Notebook on an antibody Fv against Deinococcus thioredoxin

The target was thioredoxin from Deinococcus, possibly one domain of a longer protein: MTTSARAPRPFLPDLDLSGLVIIDFWAPWCAPCRALTPVLEQFAAIGQVRVVKVNLDEHPELDDVLNIHAIPTLILAQDGIELARQVGALTYPQLQGWVEEHQRAPS

The starting binder was an antibody Fv, with H: marking its heavy chain, L: its light chain, and residues counted sequentially along each chain: VH: QVQLVQSGAEVKKPGSSVKVSCKASGYTSTIYYSNWVRQAPGQGLEWIGQINTKNGVTNYNAKFQGRVTITVDKSTTTAYMELSSLRSEDTAVYFCAGLVEIDDDSFPEYWGQGTTVTVSS VL: DIQMTQSPSSLSASVGDRVTITCKASQDTYGNVAWYQQKPGKAPKFLIYYTSLLGWGVPDRFSGSGSGTDFTLTISSLQPEDFATYFCQQDNLRSSTFGQGTKLEIK

Predicted structure:
């Protein structure tokens, strides 16, 4: 218990963040967020990375806890631990490059 | 057509309160998000606060903290802004503005016509 | 809180001129900058959001650009109906701030 308390993820309850995941923080009223959705769906279809969408309107406080000041915001995480963060929509090649750059763990 | 229609002009004494309404009309439309902005005579625009109608979360400009309450009545599609402990410097035109959900892909921004609030003794 | 400083506070121009108005934020806005036009006695009219996206029905002579803290509204060929006051606005999910305005007058 005490060792896991030093790496908290208090505002991602009920989400399966096991493995390599892109977390998409969005809202329905956000036009760039909606434009990003099909890019994320296409990227997820190749099966290397899961995409989890978090509608910030359904999770009040979460933007404050995670220091999200703008949407869309993508967080690349491994087993719930943040590896990288990207603010703004990405094209498919940009998304692919971003994931490739940051998914590499020390080998 | 969607319109945001605000309540009429108000003249108030210092120390009193004012409650301005803003009603969405037109097609079956939902105010997703309601902002309130004021403009004193000859001055610029000043953000007062907002309410997200989906989760009920309000955010207020610190300048108005403790004096402002923003609410929404979803059944009538009406938003309200109440400002208490009025002072002469609260004399302004008060605007509501909102993102109105037309469909899943369209959230245009609309502004009300403004409500003049005059605070004088 | 983020402060938005517009420049110039006023300017005179002729029909057909190219006009540029700038807005500087006190800290990074992550591109969440909007522009509004306001005529005397009227509500502000939404022009630009997310730095460069045109609002519905806004003529394409209006354009927005910028990044970080520095943002620009450009009118490529000024029309008689464009004489108004222009405001920039930043929005960071929890608060919003307007610039002080730029009055555009006919020369």
């Amino acid at each position: 218990m005490t060792t896991s308390a030093r790496a908290p993820r208090p505002f991602l309850p009920d989400l399966d963040l096991s493995g390599l995941v892109i977390i998409d923080f969005w809202a329905p009223w956000c036009a760039p967020c909606r434009a990003l959705t099909p890019v994320l769906e296409q990227f997820a279809a190749i099966g290397q990375v899961r995409v989890v969408k978090v509608n910030l309107d359904e999770h009040p406080e979460l933007d404050d806890v995670l220091n999200i000041h703008a949407i869309p915001t993508l967080i690349l995480a491994q087993d719930g631990i943040e590896l990288a963060r990207q603010v703004g929509a990405l094209t498919y090649p940009q998304l692919q490059g971003w994931v490739e750059e940051h998914q590499r763990a020390p080998s | 057509q969607v319109q945001l229609v605000q309540s009429g002009a108000e003249v108030k004494k210092p120390g009193s309160s004012v409650k301005v309404s803003c009603k969405a009309s037109g097609y079956t439309s939902t105010i997703y998000y309601s902002n309130w902005v004021r403009q004193a005579p000859g001055q610029g625009l000043e953000w007062i606060g907002q309410i997200n109608t989906k989760n009920g979360v309000t955010n207020y400009n610190a300048k108005f903290q403790g004096r402002v309450t923003i609410t929404v009545d979803k059944s009538t599609t009406t938003a309200y802004m109440e400002l208490s402990s009025l002072r002469s410097e609260d004399t302004a035109v008060y605007f509501c503005a909102g993102l109105v959900e037309i469909d899943d892909d369209s959230f245009p921004e609309y502004w009300g016509q403004g409500t003049t609030v005059t605070v004088s003794s | 809180d983020i402060q938005m400083t517009q420049s110039p506070s006023s300017l005179s121009a002729s029909v057909g001129d190219r006009v540029t108005i700038t807005c500087k934020a006190s800290q990074d806005t992550y591109g969440n900058v909007a522009w509004y036009q306001q005529k005397p006695g009227k509500a502000p009219k939404f022009l630009i959001y997310y730095t460069s996206l045109l609002g519905w029905g806004v003529p394409d002579r209006f354009s927005g650009s910028g990044s970080g803290t520095d943002f620009t509204l450009t009118i490529s060929s000024l029309q008689p109906e464009d004489f108004a006051t222009y405001f920039c606005q930043q929005d960071n999910l929890r608060s919003s701030t307007f610039g002080q305005g730029t009055k555009l007058e006919i020369k």

The structures and the binding outcomes below were all computed, none was measured, and any of them could be wrong.

The first variant carried N to I at position H:52. After this replacement, the binder was predicted to bind much more loosely. H:N52 sits in CDR-H2, and in the parent it made a hydrogen bond to target D57. Isoleucine has a purely hydrocarbon side chain that cannot make that bond, which probably accounts for much of the predicted loss. The model gave no trustworthy placement for I52, so what it did instead is unknown. The parent stayed as it was.

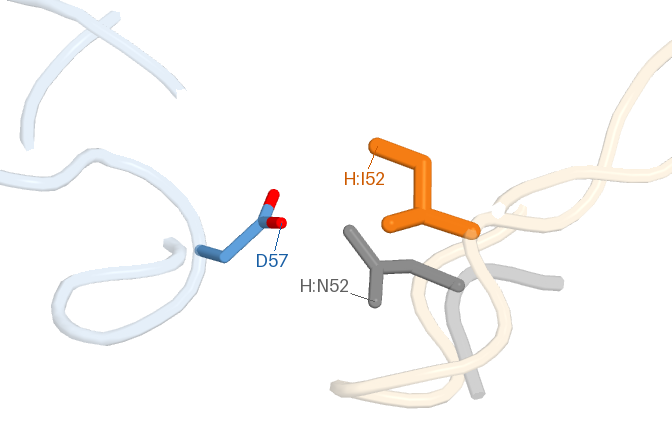
N to I at position H:52, with the old side chain in gray, the new one in orange and target D57 in blue. Throughout, dashed lines are the polar contacts of just the one model drawn; the discussion ignores those that don't recur across predictions.

The next variant changed CDR-H3, with F to N at position H:107. Predicted affinity class for this replacement: compromised. In the parent, H:F107 lay against target P28, W29 and R34, a broad patch containing a large aromatic ring. Asparagine is smaller, polar and not aromatic, so it was probably a poor substitute for phenylalanine against P28 and W29. Its own contacts could not be modelled reliably. The starting design remained the parent.

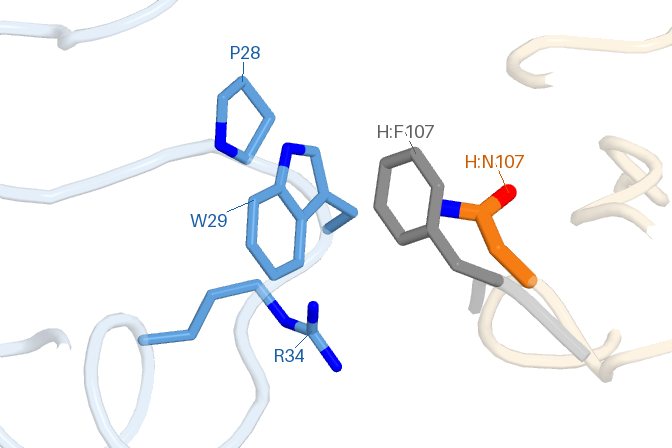
F to N at position H:107, laid onto the earlier design's pose, with target P28, W29 and R34.

Y to L at position L:30 — predicted call: much worse. This residue is in CDR-L1, where the parent's tyrosine packed against target A70 and V87. Leucine is also hydrophobic, so the replacement kept some greasy character but gave up the aromatic ring and the hydroxyl. The likely inference is that the surface here needs more than any nonpolar side chain. No dependable pose was available for L30 to show which contacts survived. The parent was kept.

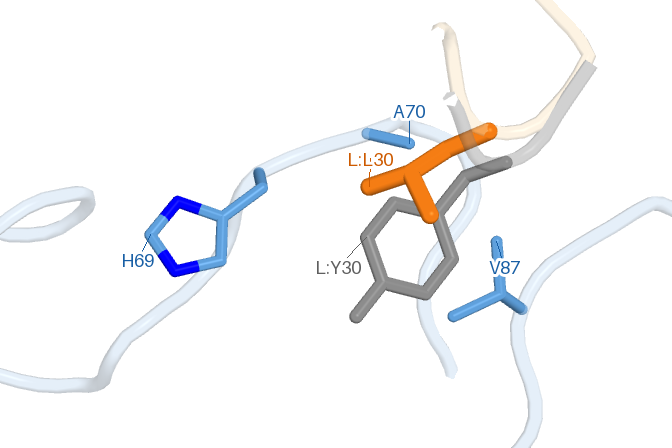
Y to L at position L:30, with target H69, A70 and V87.

After V to I at position H:57, the binder was predicted to bind more loosely. H:V57, in CDR-H2, only grazed target P60 in the parent. The isoleucine, one carbon larger, settled fully against that proline in the model. On contacts alone this would look like a gain, since both side chains are nonpolar. The contacts therefore do not explain the predicted loss, and the variant is a reminder that an added contact need not improve the predicted affinity. The parent did not change.

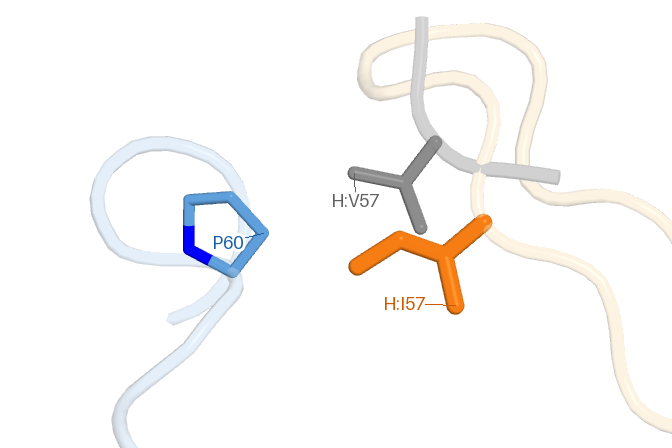
V to I at position H:57, with target P60.

The following variant carried L to D at position L:93, in CDR-L3. Predicted affinity class: severely compromised. The parent's leucine was in the middle of things, touching target W29, D63, I68, H69 and I71. Aspartate brought a negative charge to a largely hydrophobic pocket that also holds the negatively charged D63, and both features probably counted against it. The model could not place D93 with confidence, so its actual contacts stay open. The parent was retained.

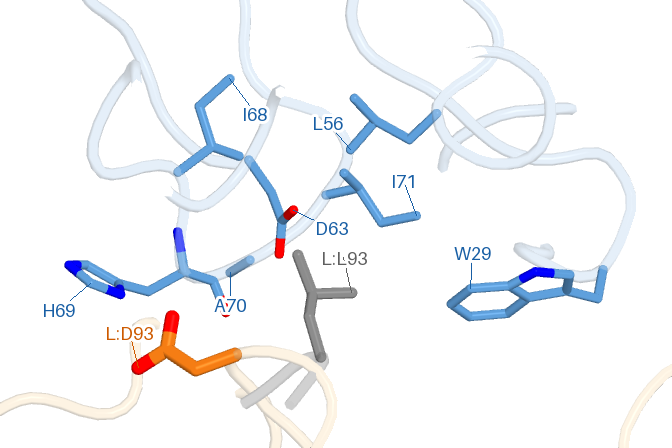
L to D at position L:93, laid onto the earlier design's pose, with target W29, L56, D63, I68, H69, A70 and I71.

L to P at position L:93 — predicted call: much worse. The leucine being replaced was the same one, with its contacts to target W29, D63, I68, H69 and I71. Proline is uncharged and nonpolar, so charge cannot be the reason here. It is, however, smaller than leucine and its ring restricts the backbone, and either could have cost the fit. Taken with the aspartate variant, this suggests that leucine's particular size and flexibility matter as well as its greasiness. P93 had no reliable pose, and the parent was unchanged.

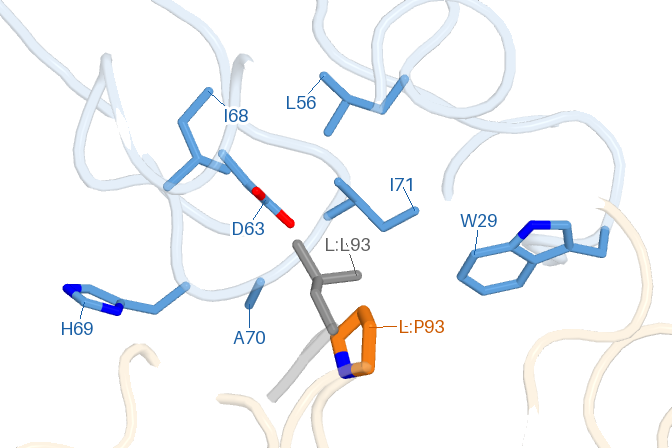
L to P at position L:93, with target W29, L56, D63, I68, H69, A70 and I71.

After Y to F at position H:33, the binder was predicted to bind more tightly. H:Y33 is in CDR-H1, and in the parent it had no lasting contact with the target. The phenylalanine packed against target W29. The two side chains differ only by a hydroxyl group, so the replacement kept the aromatic ring while making it less polar, which plausibly suits a position facing tryptophan. This variant became the new parent, and F33 was carried forward.

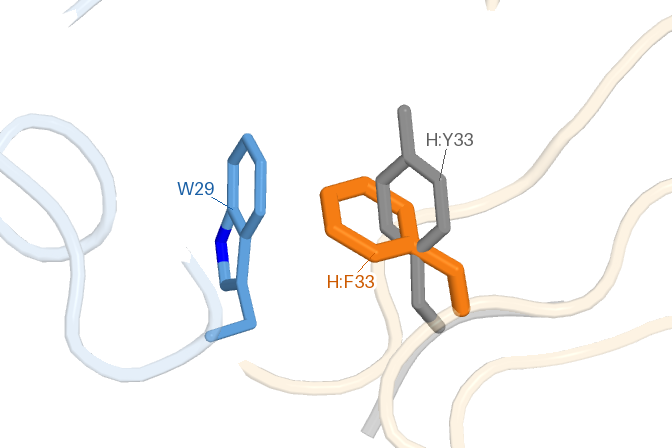
Y to F at position H:33, with target W29.

With F33 in place, the next variant carried N to Y at position L:92, in CDR-L3. Predicted affinity class: severely compromised. The asparagine had made only slight contact with target H69, while the tyrosine packed against both H69 and A70. Other contacts appeared too: the side chain of L:Y50 hydrogen-bonded to the backbone of target A89, and L:R94 formed a salt bridge with D64. Against these, L:L93 lost its packing on D63. That single loss hardly explains so large a predicted drop; perhaps the bulky ring disturbed its neighbors. The F33 design remained the parent.

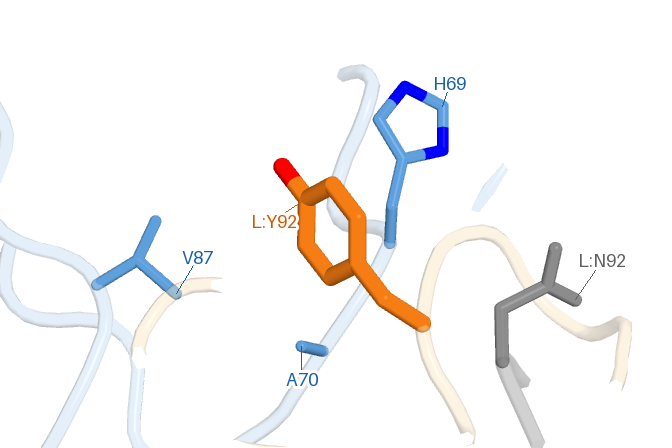
N to Y at position L:92, with target H69, A70 and V87.

P to S at position H:108 — predicted call: better. This CDR-H3 residue had no steady contact with the target, either as proline or as serine, so any effect had to be indirect. Several neighbors did change. H:Y32 gave up its hydrogen bond to and packing on target D57 and moved onto P28; H:L99 let go of W29; H:E101 formed a salt bridge with R34; and H:F107 reached A31. Serine lacks proline's backbone restriction, which may have let the loop resettle, though the contacts do not show which change mattered. This variant became the new parent, carrying both F33 and S108.

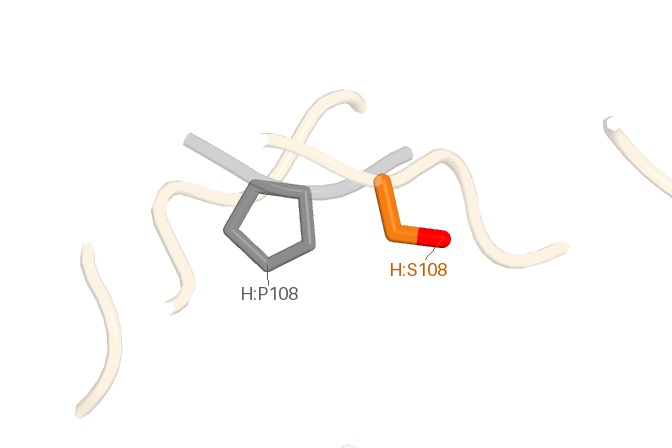
P to S at position H:108, where no target residue is close enough to be drawn.

After G to D at position H:56, the binder was predicted to bind about as before. H:G56 is in CDR-H2 and had no steady contact with the target in the parent. The aspartate had none either, and no other contact was seen to change. Adding a negative charge here probably made little difference because the side chain did not engage the target. The replacement was not kept, and the parent with F33 and S108 stood.

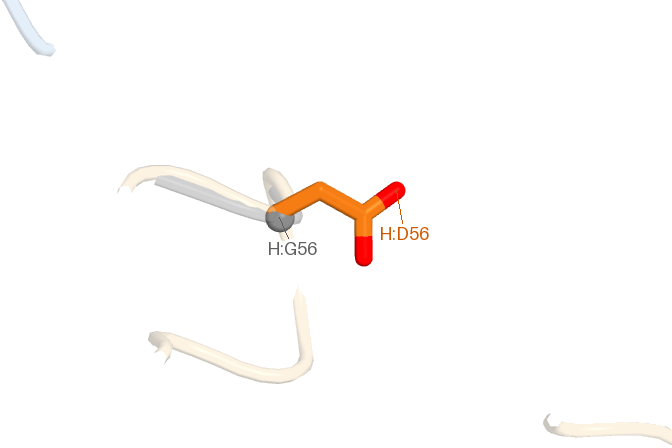
G to D at position H:56, where no target residue is close enough to be drawn.

Next came R to S at position L:94, in CDR-L3. Predicted affinity class: severely compromised. In the parent, this arginine's positive charge was paired with two acidic target residues, E61 and D63, through salt bridges. Serine is short and uncharged and can form neither of them, which is the most likely reason for the large predicted loss. The model offered no dependable position for S94, so any weaker replacement contact is unknown. The parent was kept.

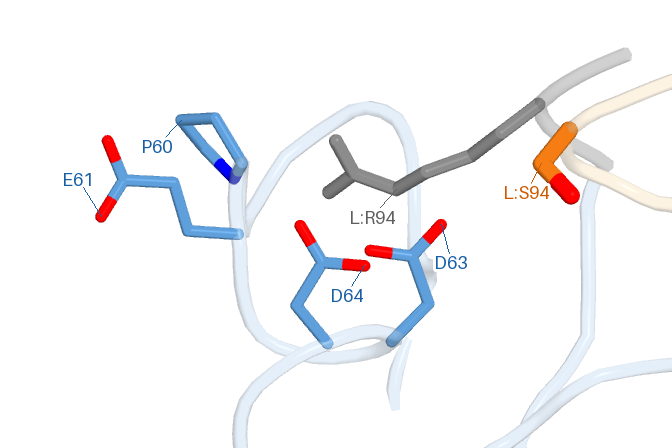
R to S at position L:94, with target P60, E61, D63 and D64.

G to A at position L:55 — predicted call: no real difference. L:G55 lies in CDR-L2 and made no steady contact with the target. Alanine adds just one methyl group, and it made no steady contact either. With nothing gained or lost at the interface, a flat result is unsurprising. The parent carried on unchanged.

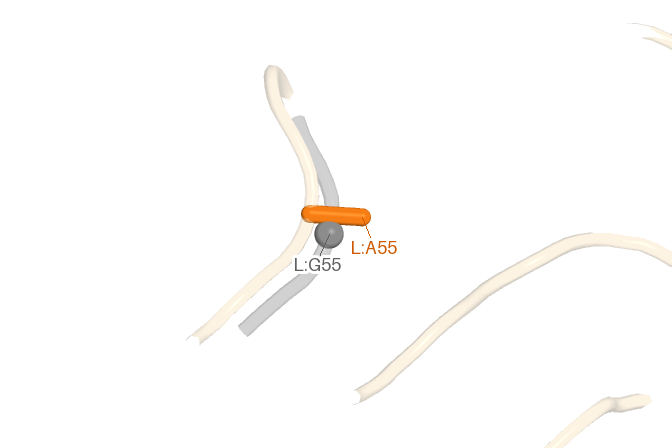
G to A at position L:55, where no target residue is close enough to be drawn.

After Y to K at position L:50, the binder was predicted to bind much more loosely. The parent's tyrosine, also in CDR-L2, packed against target P32. Lysine swaps the aromatic ring for a flexible chain ending in a positive charge, probably a poor match for a proline surface. K50 could not be placed reliably, so whether it still touched P32 is uncertain. The parent held its place.

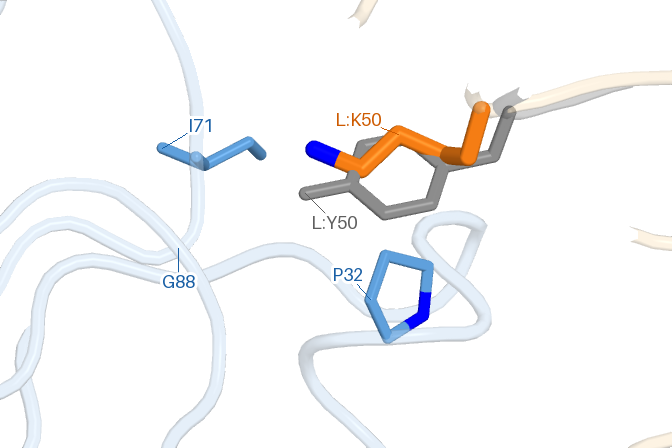
Y to K at position L:50, laid onto the earlier design's pose, with target P32, I71 and G88.

The same position was changed again in the next variant, this time Y to N at position L:50. Predicted affinity class: compromised, though less severely than with lysine. Asparagine is uncharged, and in the model it still packed against target P32, as the tyrosine had. Keeping the contact was evidently not enough. Like lysine, asparagine lacks an aromatic ring, and that shared loss is the simplest inference covering both variants. The parent remained in use.

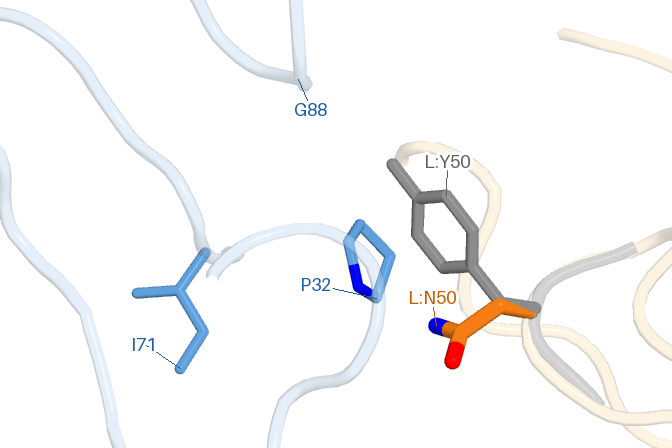
Y to N at position L:50, with target P32, I71 and G88.

Y to L at position L:30, now tried in the parent carrying F33 and S108 — predicted call: much worse. The tyrosine again packed against target A70 and V87. This time the leucine could be placed, and it kept V87 but lost A70. The whole pose also shifted, and L:R94 lost its salt bridge with E61. Leucine's nonpolar but non-aromatic side chain was probably a poorer substitute for the ring. How much of the loss came from L30 itself and how much from the shift cannot be separated. The parent was retained.

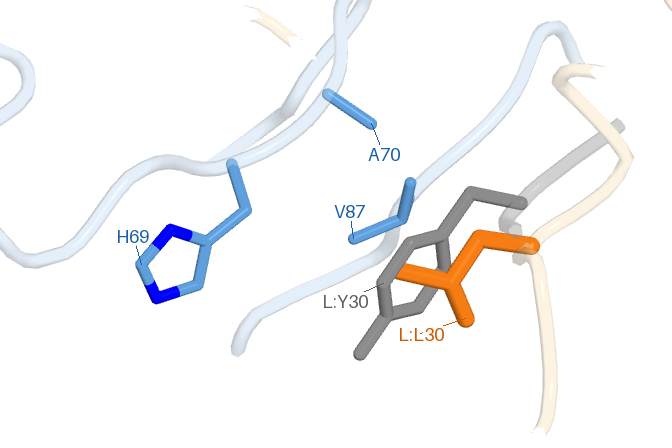
Y to L at position L:30 in the later parent, with target H69, A70 and V87.

After Y to I at position H:32, the binder was predicted to bind more loosely. In this parent, H:Y32 in CDR-H1 packed against target P28 and W29. Isoleucine held on to W29 but lost P28, while L:L93 gained packing on W29. That gain did not make up the difference in the prediction. The likeliest reason is that an aromatic ring covers this proline and tryptophan surface better than a smaller branched side chain. The parent did not change.

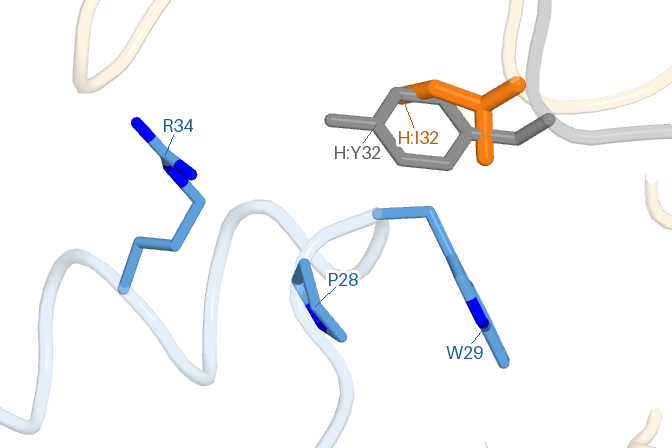
Y to I at position H:32, with target P28, W29 and R34.

Another variant carried E to D at position H:101, in CDR-H3. Predicted affinity class: unaltered. The glutamate had formed a salt bridge with target R34, and the aspartate, one carbon shorter but equally negative, formed it too. H:F107 also gained packing on R34, without visible benefit to the predicted binding. The preserved charge is probably why little changed. The replacement was not carried forward.

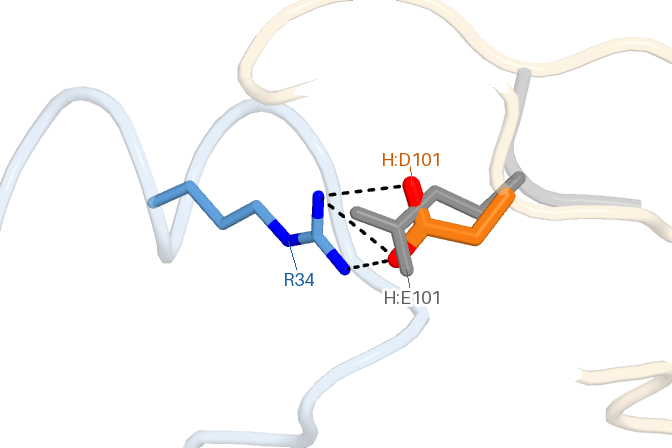
E to D at position H:101, with target R34.

The best design was therefore the parent with Y to F at position H:33 and P to S at position H:108, predicted to bind far more tightly than the starting antibody, through an interface modelled with moderate confidence: VH: QVQLVQSGAEVKKPGSSVKVSCKASGYTSTIYFSNWVRQAPGQGLEWIGQINTKNGVTNYNAKFQGRVTITVDKSTTTAYMELSSLRSEDTAVYFCAGLVEIDDDSFSEYWGQGTTVTVSS VL: DIQMTQSPSSLSASVGDRVTITCKASQDTYGNVAWYQQKPGKAPKFLIYYTSLLGWGVPDRFSGSGSGTDFTLTISSLQPEDFATYFCQQDNLRSSTFGQGTKLEIK

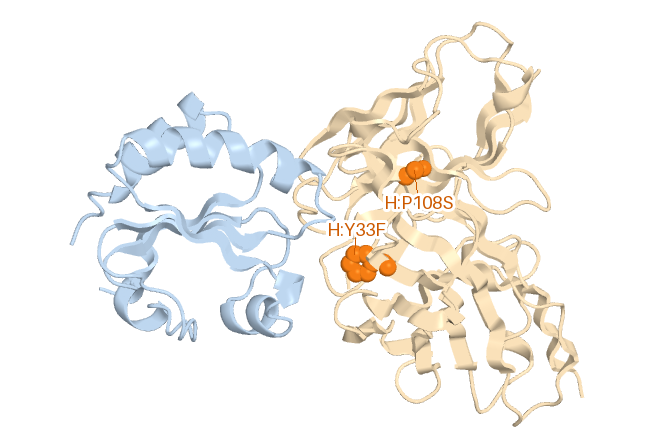
The whole final complex, with the target in pale blue, the binder in pale orange and the side chains that differ from the start as orange spheres.

Taken together, the predictions favor a binder that sets aromatic rings against the target's proline and tryptophan surface around P28, W29 and P32, which belongs to or borders thioredoxin's conserved active-site motif. H:32, H:107 and L:50 each lost predicted affinity when their ring was removed, and H:33 did better as phenylalanine than as tyrosine. L:30 favored tyrosine over leucine beside A70 and V87, in both parents tried. At L:93, leucine suited the pocket formed by D63, I68, H69, A70 and I71, where neither a negative charge nor a proline was tolerated in the predictions.

Around that surface, charge and polarity need to match. L:94 favors a positive side chain facing E61 and D63. H:101 can apparently be either acid facing R34. H:52 favors asparagine, which can hydrogen-bond to D57, over a purely greasy side chain.

The predictions advise against crowding L:92 with a large ring or enlarging H:57, even though both changes added contacts. H:56 and L:55 seem tolerant of the small changes tried, and offer little to gain from them. The benefit of serine at H:108 is the least understood, since it never touched the target, so it is better taken as a feature of this particular loop than as a general rule.